Target, a PA2169 family four-helix-bundle protein from Acidipila sp. EB88: MAENIDHEKVKATLSKLVDVLKDSHKGFTELGKHIKDEPTRLFFLKETQERANFAGELENELHRLGVADVHQSGMVSGTLHRAWGELKANLGGGDHALLATAEQGEDVAKKAYKLALEEHLPADIRDVLTRQQTHIVASHDRVRDLRDAKVSS

Starting antibody Fv: VH: QVQLVQSGAEVKETGESLNISCKVSGNSSHRYDTSWVRQMPGNGLEWMGRIALYYSFANYRPSFQGHVTISADKSTSTAYLQWRSLKASDTAMYYCAREDTSPSGSGYFNNAHDIWGQGTMVTVSS VL: EIVMTQSPLTLPVTPGAPASISCRSSQSLERRWWLARLDWYLQKPGQSPQLLIYLVKIRFSGVPDRFSGSGSGTDFTLKISRVEAEDVGVYYCMQSGPLLDFGQGTRLEIK

The predicted pose of the binder on its target:
């Protein structure tokens, strides 16, 4: 029975994931401006939109719990900030460097979802996070594969 | 079609308890929250609180916290507004309203109150 | 708590004329990627409120296209291009956040 849900823990978990998703959105947006390979650029554009959609879904759940739009923290966690923090340094380094930066950021997102899903969550929230996790894992793996395909560039 | 059907009008005295209800009638496959809205005689609408049914979580306007209890029974699709001790100032029309929270597939917030109950008039005399 | 201030509070209108109702929030309702959670409701005499517009400008199903919403930040507007007799009632804006806050209402009257 799921009657003993800690609502404050749920709010904290979702808020952290929204921050992660907003940082991923920013990362794909900025890196995508510099990707030269057109299929890869289109993939980044799609991921940009998907991350905004995921954040919106979680903000909707937070709204139902009485939380203002994901709080004013436009700041990423220290770990996630470092992952995307190399973004500017890598903007001038061909598609391999851009993909390596994206893979690192996506690895953090993947791990954040794994931790979130280890918590005791309402079924509806668990279903949302599981679906989003599935997409993020697939995105991470595709970024890695595209990066590895560029090894000799 | 989906309707919110509220319990009937109440005439009570100060200090009495009261429980009024709001039942979803019809085909309700949608995920939703229920708000309670007060309208004192001659006045505008005042949101009292909301219950997020699937979280069993009630969120209140602070001025109503502790005076009323909002609850729900998921098995009967019914929301409740309860007073332990009525005051004369509780004389008002009380509406319930549904906020459809079903996923839209695009990440939009679907938080509009699209269906309202018919209202329950509560009259409290001293 | 966000204070929602409507103007005018009473709006007499000649049938067929346009009408405009203003709603101002005490804080910005802007969201990064989404329309503000700002809705408009109509309560006709003796009736329950009914949804007209949600997310600033999206008409609810069955609402005539003479109703339109606009705005951003703290300033929002409901317009009726040609007022009809059945439009009489009290119009409320509402913001949705941690609390749900209604404006004080605008009573539309036919003169």
């Amino acid at each position: 029975m799921a009657e003993n849900i800690d609502h404050e823990k749920v709010k904290a978990t979702l808020s952290k994931l929204v921050d992660v998703l907003k940082d991923s959105h920013k990362g794909f947006t900025e890196l995508g401006k510099h990707i030269k390979d057109e299929p890869t650029r289109l993939f980044f554009l799609k991921e940009t939109q998907e991350r905004a959609n995921f954040a919106g879904e979680l903000e909707n759940e937070l709204h139902r719990l009485g939380v203002a739009d994901v709080h004013q923290s436009g700041m990423v966690s220290g770990t996630l900030h470092r992952a995307w923090g190399e973004l500017k340094a890598n903007l001038g380094g061909g598609d391999h460097a851009l993909l390596a930066t994206a893979e690192q950021g996506e690895d953090v997102a993947k791990k954040a979802y794994k931790l979130a899903l280890e918590e005791h969550l309402p079924a509806d929230i668990r279903d949302v996070l599981t679906r989003q996790q599935t997409h993020i894992v697939a995105s991470h793996d595709r970024v890695r594969d595209l990066r590895d395909a560029k090894v000799s560039s | 079609q989906v309707q919110l059907v509220q319990s009937g009008a109440e005439v009570k005295e100060t200090g009495e308890s009261l429980n009024i209800s709001c039942k979803v009638s019809g085909n309700s496959s949608h995920r939703y929250d229920t708000s309670w809205v007060r309208q004192m005689p001659g006045n505008g609408l005042e949101w009292m609180g909301r219950i997020a049914l699937y979280y069993s979580f009630a969120n209140y306007r602070p001025s109503f916290q502790g005076h009323v209890t909002i609850s729900a029974d998921k098995s009967t699709s019914t929301a409740y507004l309860q007073w332990r001790s009525l005051k004369a100032s509780d004389t008002a029309m009380y509406y319930c309203a549904r906020e459809d929270t079903s996923p839209s597939g695009s990440g939009y917030f679907n938080n509009a109150h699209d269906i309202w109950g018919q209202g329950t008039m509560v009259t409290v005399s001293s | 708590e966000i204070v929602m201030t409507q103007s005018p509070l009473t709006l007499p209108v000649t049938p067929g004329a346009p009408a405009s109702i203003s709603c101002r929030s005490s804080q910005s309702l802007e969201r990064r990627w989404w329309l503000a959670r700002l809705d408009w409701y109509l309560q006709k005499p003796g009736q329950s409120p009914q949804l007209l517009i949600y997310l600033v400008k999206i008409r609810f199903s069955g609402v005539p296209d003479r109703f339109s919403g606009s705005g951003s930040g703290t300033d929002f507007t409901l317009k009726i291009s040609r007022v009809e007799a059945e439009d009489v009632g009290v119009y409320y804006c509402m913001q949705s956040g941690p609390l749900l806050d209604f404006g004080q209402g605008t009573r539309l009257e036919i003169k």

The site was largely helical. Heavy-chain loops gathered around target Glu61, His63, Arg64 and Leu65, with His7 and Asp124 alongside, while the light chain reached target Lys22, His25, Ala52 and Asp69. Residues are numbered sequentially along each chain, and those of the binder are marked heavy or light. All structures and binding effects described here were computed, and none was measured in the laboratory.

## Candidate 1

Heavy Y55V, heavy S56Q and light P98T were combined. Heavy Tyr55 had hydrogen-bonded to target His7 and Glu61 and lain against Arg64, Leu65, Pro122 and Ile125. Heavy Ser56 had grazed target His7, and light Pro98 had touched target Ala68. The set probably impaired binding severely, and no reliable complex emerged. Losing the well-connected tyrosine was a plausible cause, though it was not isolated.

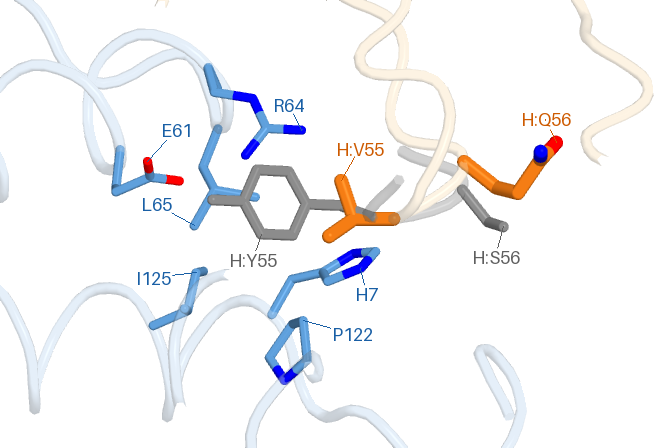
Heavy Y55V and S56Q near target His7, Glu61, Arg64 and Leu65, with old side chains gray, new ones orange and target residues blue. Throughout, dashed lines are the polar contacts of just the one model drawn; only those that persist from model to model count as bonds in the text.

## Candidate 2

Heavy N110L replaced an asparagine with no persistent target contact. According to the structural model, it decreased binding. The leucine found no partner either, but the binder shifted, gaining a hydrogen bond to target Glu57 and losing the salt bridge from light Arg31 to target Asp69. Position 110 may have shaped CDR-H3 indirectly.

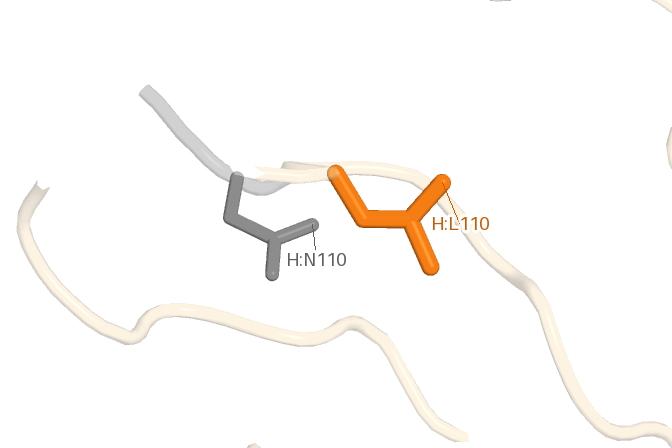
Heavy N110L, with the old binder laid onto the new pose and no target residue close enough to draw.

## Candidate 3

Heavy Y54Q altered a tyrosine resting on target Asp124. It likely made the binder tighter than the baseline. Glutamine kept that contact and added a hydrogen bond to target Arg64, while heavy Phe109 gained contact with target Glu57. A flexible amide apparently suited this charged patch better than a ring. This candidate became the baseline.

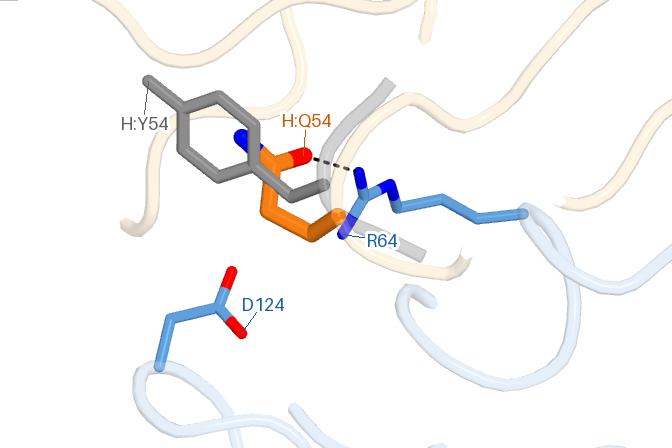
Heavy Y54Q beside target Arg64 and Asp124.

## Candidate 4

Heavy R31N, heavy N110D and light R31Q came together. Heavy Arg31 had formed salt bridges with target Glu61 and Asp124 despite lying near the like-charged Arg64. Light Arg31 had paired with target Asp69, and heavy Asn110 had no lasting partner. The binder was predicted to bind much worse, and its placement became uncertain. Removing two positive charges and adding a negative one may have been costly against these acidic residues.

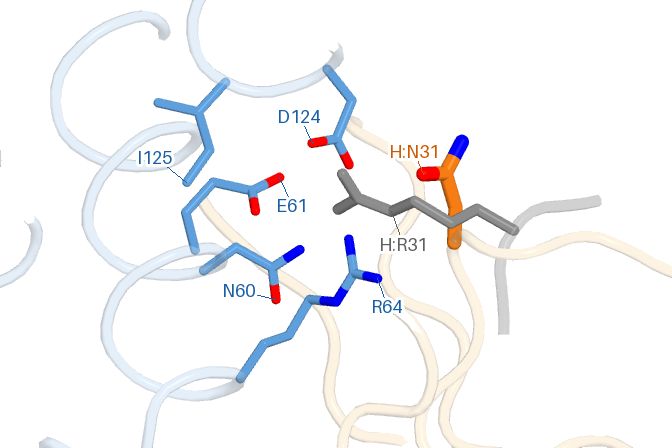
Heavy R31N near target Glu61, Arg64 and Asp124.

## Candidate 5

Heavy R50L removed an arginine that hydrogen-bonded to the backbone of target His63. This alone pushed predicted binding sharply downward, leaving no dependable pose. Leucine is shorter and has no side-chain donor, so the result suggested that reaching the target backbone here mattered.

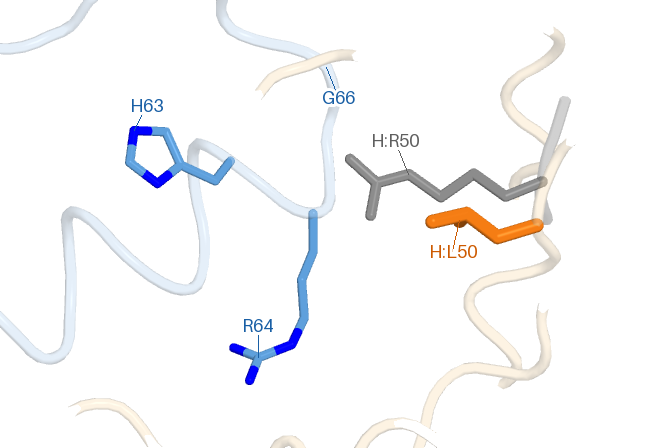
Heavy R50L near target His63, Arg64 and Gly66.

## Candidate 6

This candidate carried heavy A52F, heavy F109L and light P98I. The original residues had touched target Arg64, target Glu57 and Asn60, and target Ala68, respectively. When the three entered the baseline, modelled binding declined steeply and the complex was poorly defined. Crowding at heavy 52 or loss of the ring at heavy 109 could have contributed, but the effects were inseparable.

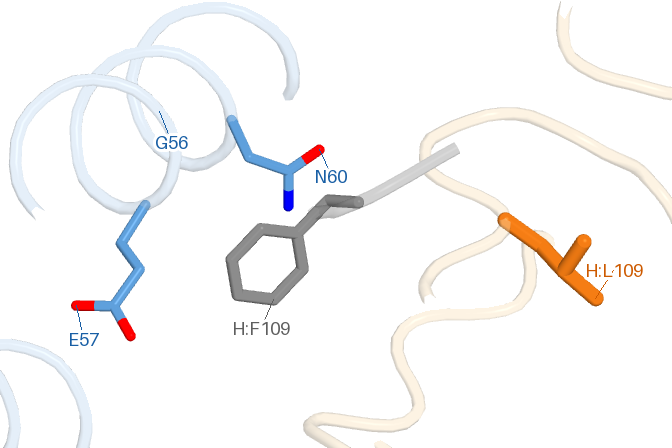
Heavy F109L near target Gly56, Glu57 and Asn60, with the variant laid onto the earlier pose.

## Candidate 7

Heavy F57L and S106T were joined by light R37S. Heavy Phe57 had lain against target His7 and Leu65, and heavy Ser106 had brushed target Asn53. Light Arg37 had contacted target His63 and formed a salt bridge with Asp69. The combination probably weakened binding greatly, and no convincing arrangement was found. Giving up both an aromatic surface and a charge pair offered a possible explanation.

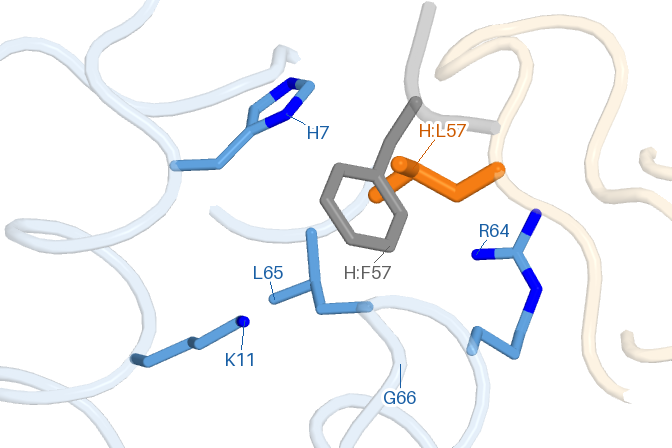
Heavy F57L near target His7, Lys11 and Leu65.

## Candidate 8

Heavy D33E lengthened, by one methylene, an aspartate that formed a salt bridge with target Arg64. According to the structural model, binding fell markedly, and the binder could not be placed with confidence. Since the charge was unchanged, the pairing seemed to depend on the exact position of the carboxylate.

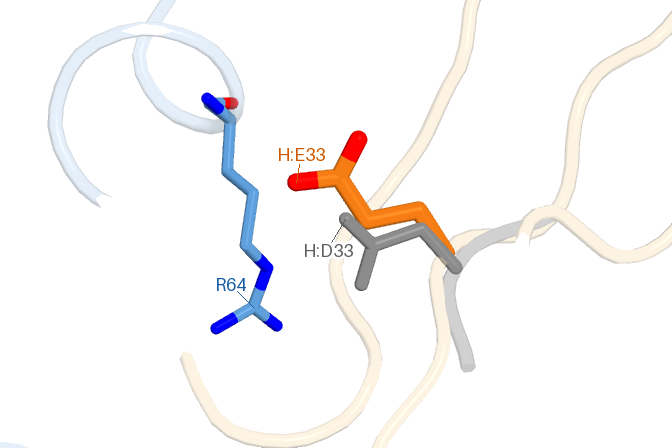
Heavy D33E beside target Arg64, with the variant laid onto the earlier pose.

## Candidate 9

Heavy A52W enlarged an alanine that touched target Arg64. It likely made the binder far looser than the baseline. Tryptophan reached target Arg64, Leu65, Pro122, Asp124 and Ile125, but the pose moved. Although new hydrogen bonds formed to the target backbone, those from heavy Gln54 to target Arg64 and heavy Tyr55 to target Glu61 disappeared. The added bulk appeared to displace more useful interactions.

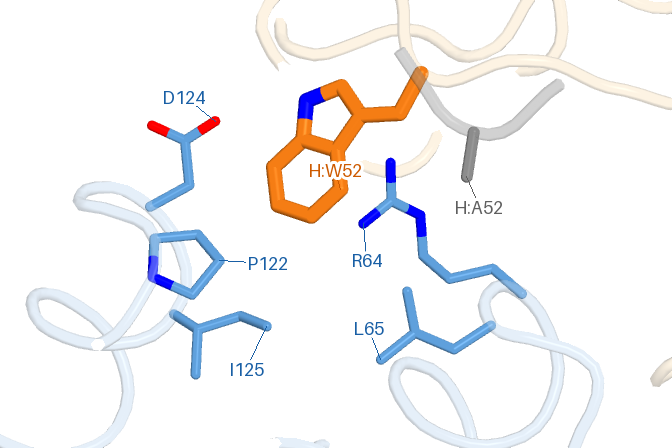
Heavy A52W among target Arg64, Leu65, Pro122, Asp124 and Ile125.

## Candidate 10

Heavy D33S, Y55F and G107D were made together. Heavy Asp33 had paired with target Arg64, heavy Tyr55 had bonded to target His7 and Glu61 amid broad packing, and heavy Gly107 had skimmed target Asn53, Gly56 and Glu57. The prediction was for much poorer binding, with no trustworthy pose. The lost carboxylate, the lost hydroxyl and a new acid near target Glu57 were all possible causes.

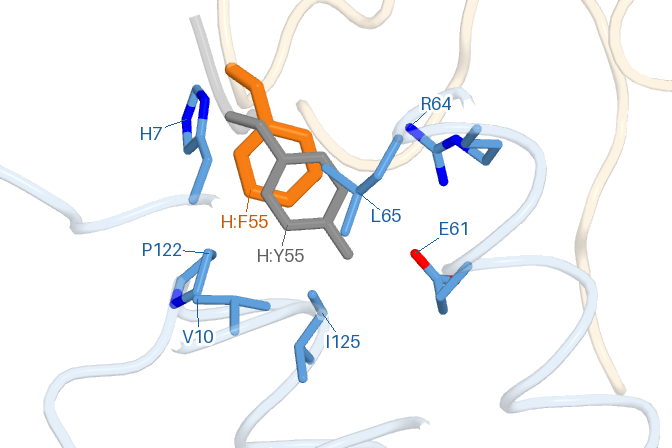
Heavy Y55F near target His7, Glu61, Arg64 and Leu65.

## Candidate 11

Heavy A52P substituted proline for the alanine against target Arg64. This moved expected binding downward. Proline kept the contact, and hydrogen bonds appeared elsewhere, but heavy Gln54 lost its bond to target Arg64 and heavy Tyr55 lost those to target His7 and Glu61. Like tryptophan, proline seemed to disturb the neighboring CDR-H2 residues, perhaps here by constraining the backbone.

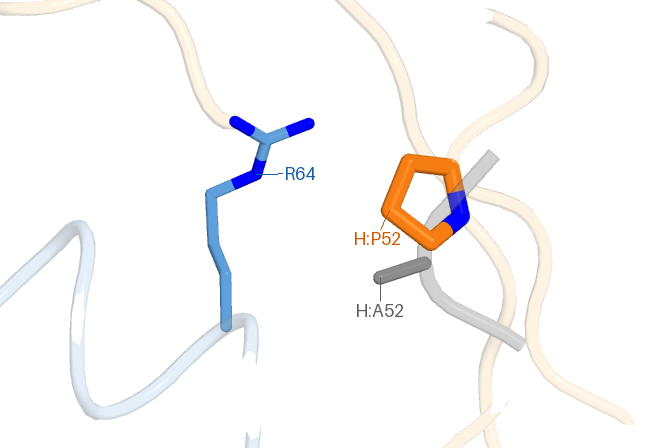
Heavy A52P beside target Arg64.

## Candidate 12

Heavy S56Y replaced a serine that only grazed target His7. When it was introduced, predicted binding improved. Tyrosine hydrogen-bonded to the backbone of target Met1 and rested on Ala2, although heavy Phe109 lost contact with target Glu57. The long aromatic side chain presumably helped by reaching the target's N-terminus. This candidate became the baseline.

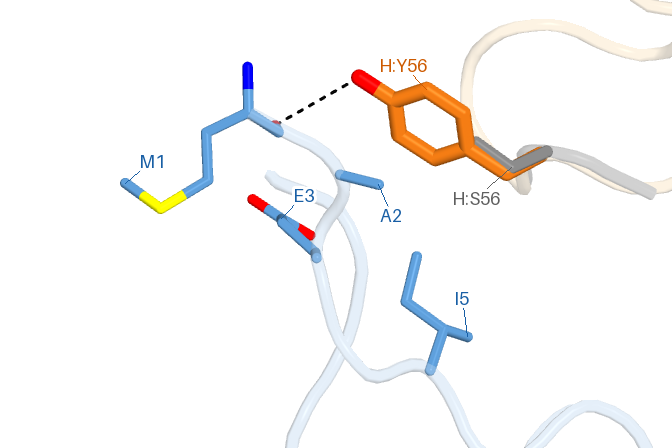
Heavy S56Y near target Met1, Ala2, Glu3 and Ile5.

## Candidate 13

Heavy Y56Q and S106N were combined with light R31Y. Heavy Tyr56 had engaged target Met1 and Ala2, heavy Ser106 had rested on target Asn53, and light Arg31 had paired with target Asp69. Together they probably impaired binding substantially. All three replacements made only glancing contacts, and heavy Arg50 lost its hydrogen bond to target His63. Forfeiting the N-terminal contacts and a salt bridge may have outweighed small gains elsewhere.

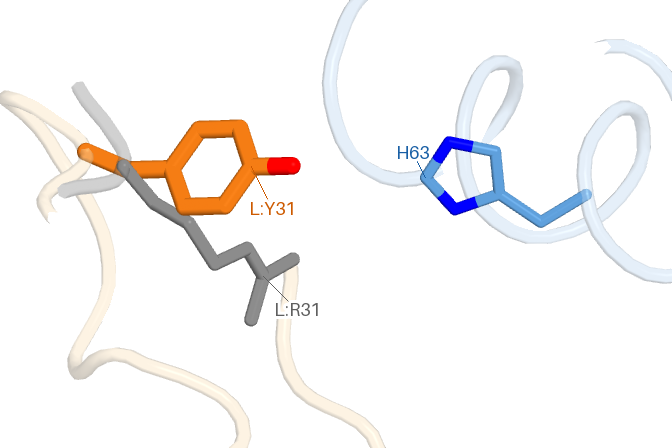
Light R31Y near target His63, with the old binder laid onto the new pose.

## Candidate 14

Heavy P103Y and Y108R accompanied light L100Y. Heavy Pro103 had touched target Val128, heavy Tyr108 had barely reached target Asn60, and light Leu100 had no stable contact. According to the structural model, the set increased binding. Heavy Tyr103 lay against target Glu57 and light Tyr100 against target His63, whereas heavy Arg108 had no steady partner. Hydrogen bonds formed from heavy Arg50 to the target Arg64 backbone and from heavy Gln54 to target Asp124, while a few contacts with target His63 and Arg64 lapsed. The new rings may have extended the interface, but no single mutation could be credited. All three were kept.

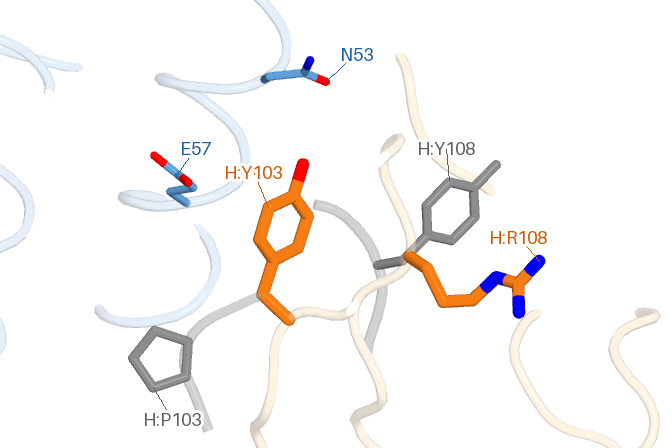
Heavy P103Y and Y108R near target Asn53 and Glu57, with the old binder laid onto the new pose.

## Final design and target preferences

Candidate 14 was the best overall, with a confidently modelled interface and much stronger predicted binding than the start. It carried heavy Y54Q, S56Y, P103Y and Y108R, and light L100Y.

Final sequence: VH: QVQLVQSGAEVKETGESLNISCKVSGNSSHRYDTSWVRQMPGNGLEWMGRIALQYYFANYRPSFQGHVTISADKSTSTAYLQWRSLKASDTAMYYCAREDTSYSGSGRFNNAHDIWGQGTMVTVSS VL: EIVMTQSPLTLPVTPGAPASISCRSSQSLERRWWLARLDWYLQKPGQSPQLLIYLVKIRFSGVPDRFSGSGSGTDFTLKISRVEAEDVGVYYCMQSGPLYDFGQGTRLEIK

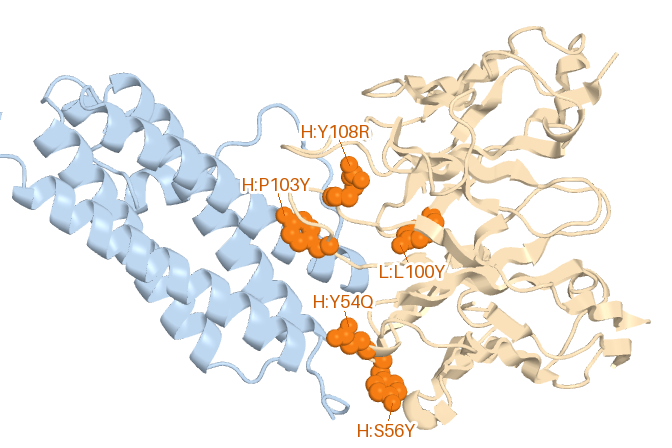
The final complex, with the target pale blue, the binder pale orange and side chains differing from the start as orange spheres.

The predictions favored precise polar contacts around target His63 and Arg64: a short acid at heavy 33, an arginine reaching the backbone from heavy 50, and glutamine at heavy 54 linking target Arg64 and Asp124. They also preferred alanine at heavy 52 and tyrosine at heavy 56, which finally rested on target Glu3.

Evidence from combined mutations was less direct, but supported aromatics at heavy 55, 57, 103 and 109 and light 100, with Tyr55 bonding to target Glu61. It likewise supported arginines at heavy 31, facing target Glu61, and at light 31 and 37, facing target Asp69. Light Trp33 and Trp34 covered the surface around target Ala52 but were never varied.

The changes to avoid, by these predictions, were lengthening the acid at heavy 33, removing the arginine at heavy 50, placing bulk or proline at heavy 52, and putting leucine at heavy 110. Added contacts were not favored when they cost the hydrogen bonds to target Glu61 and Arg64.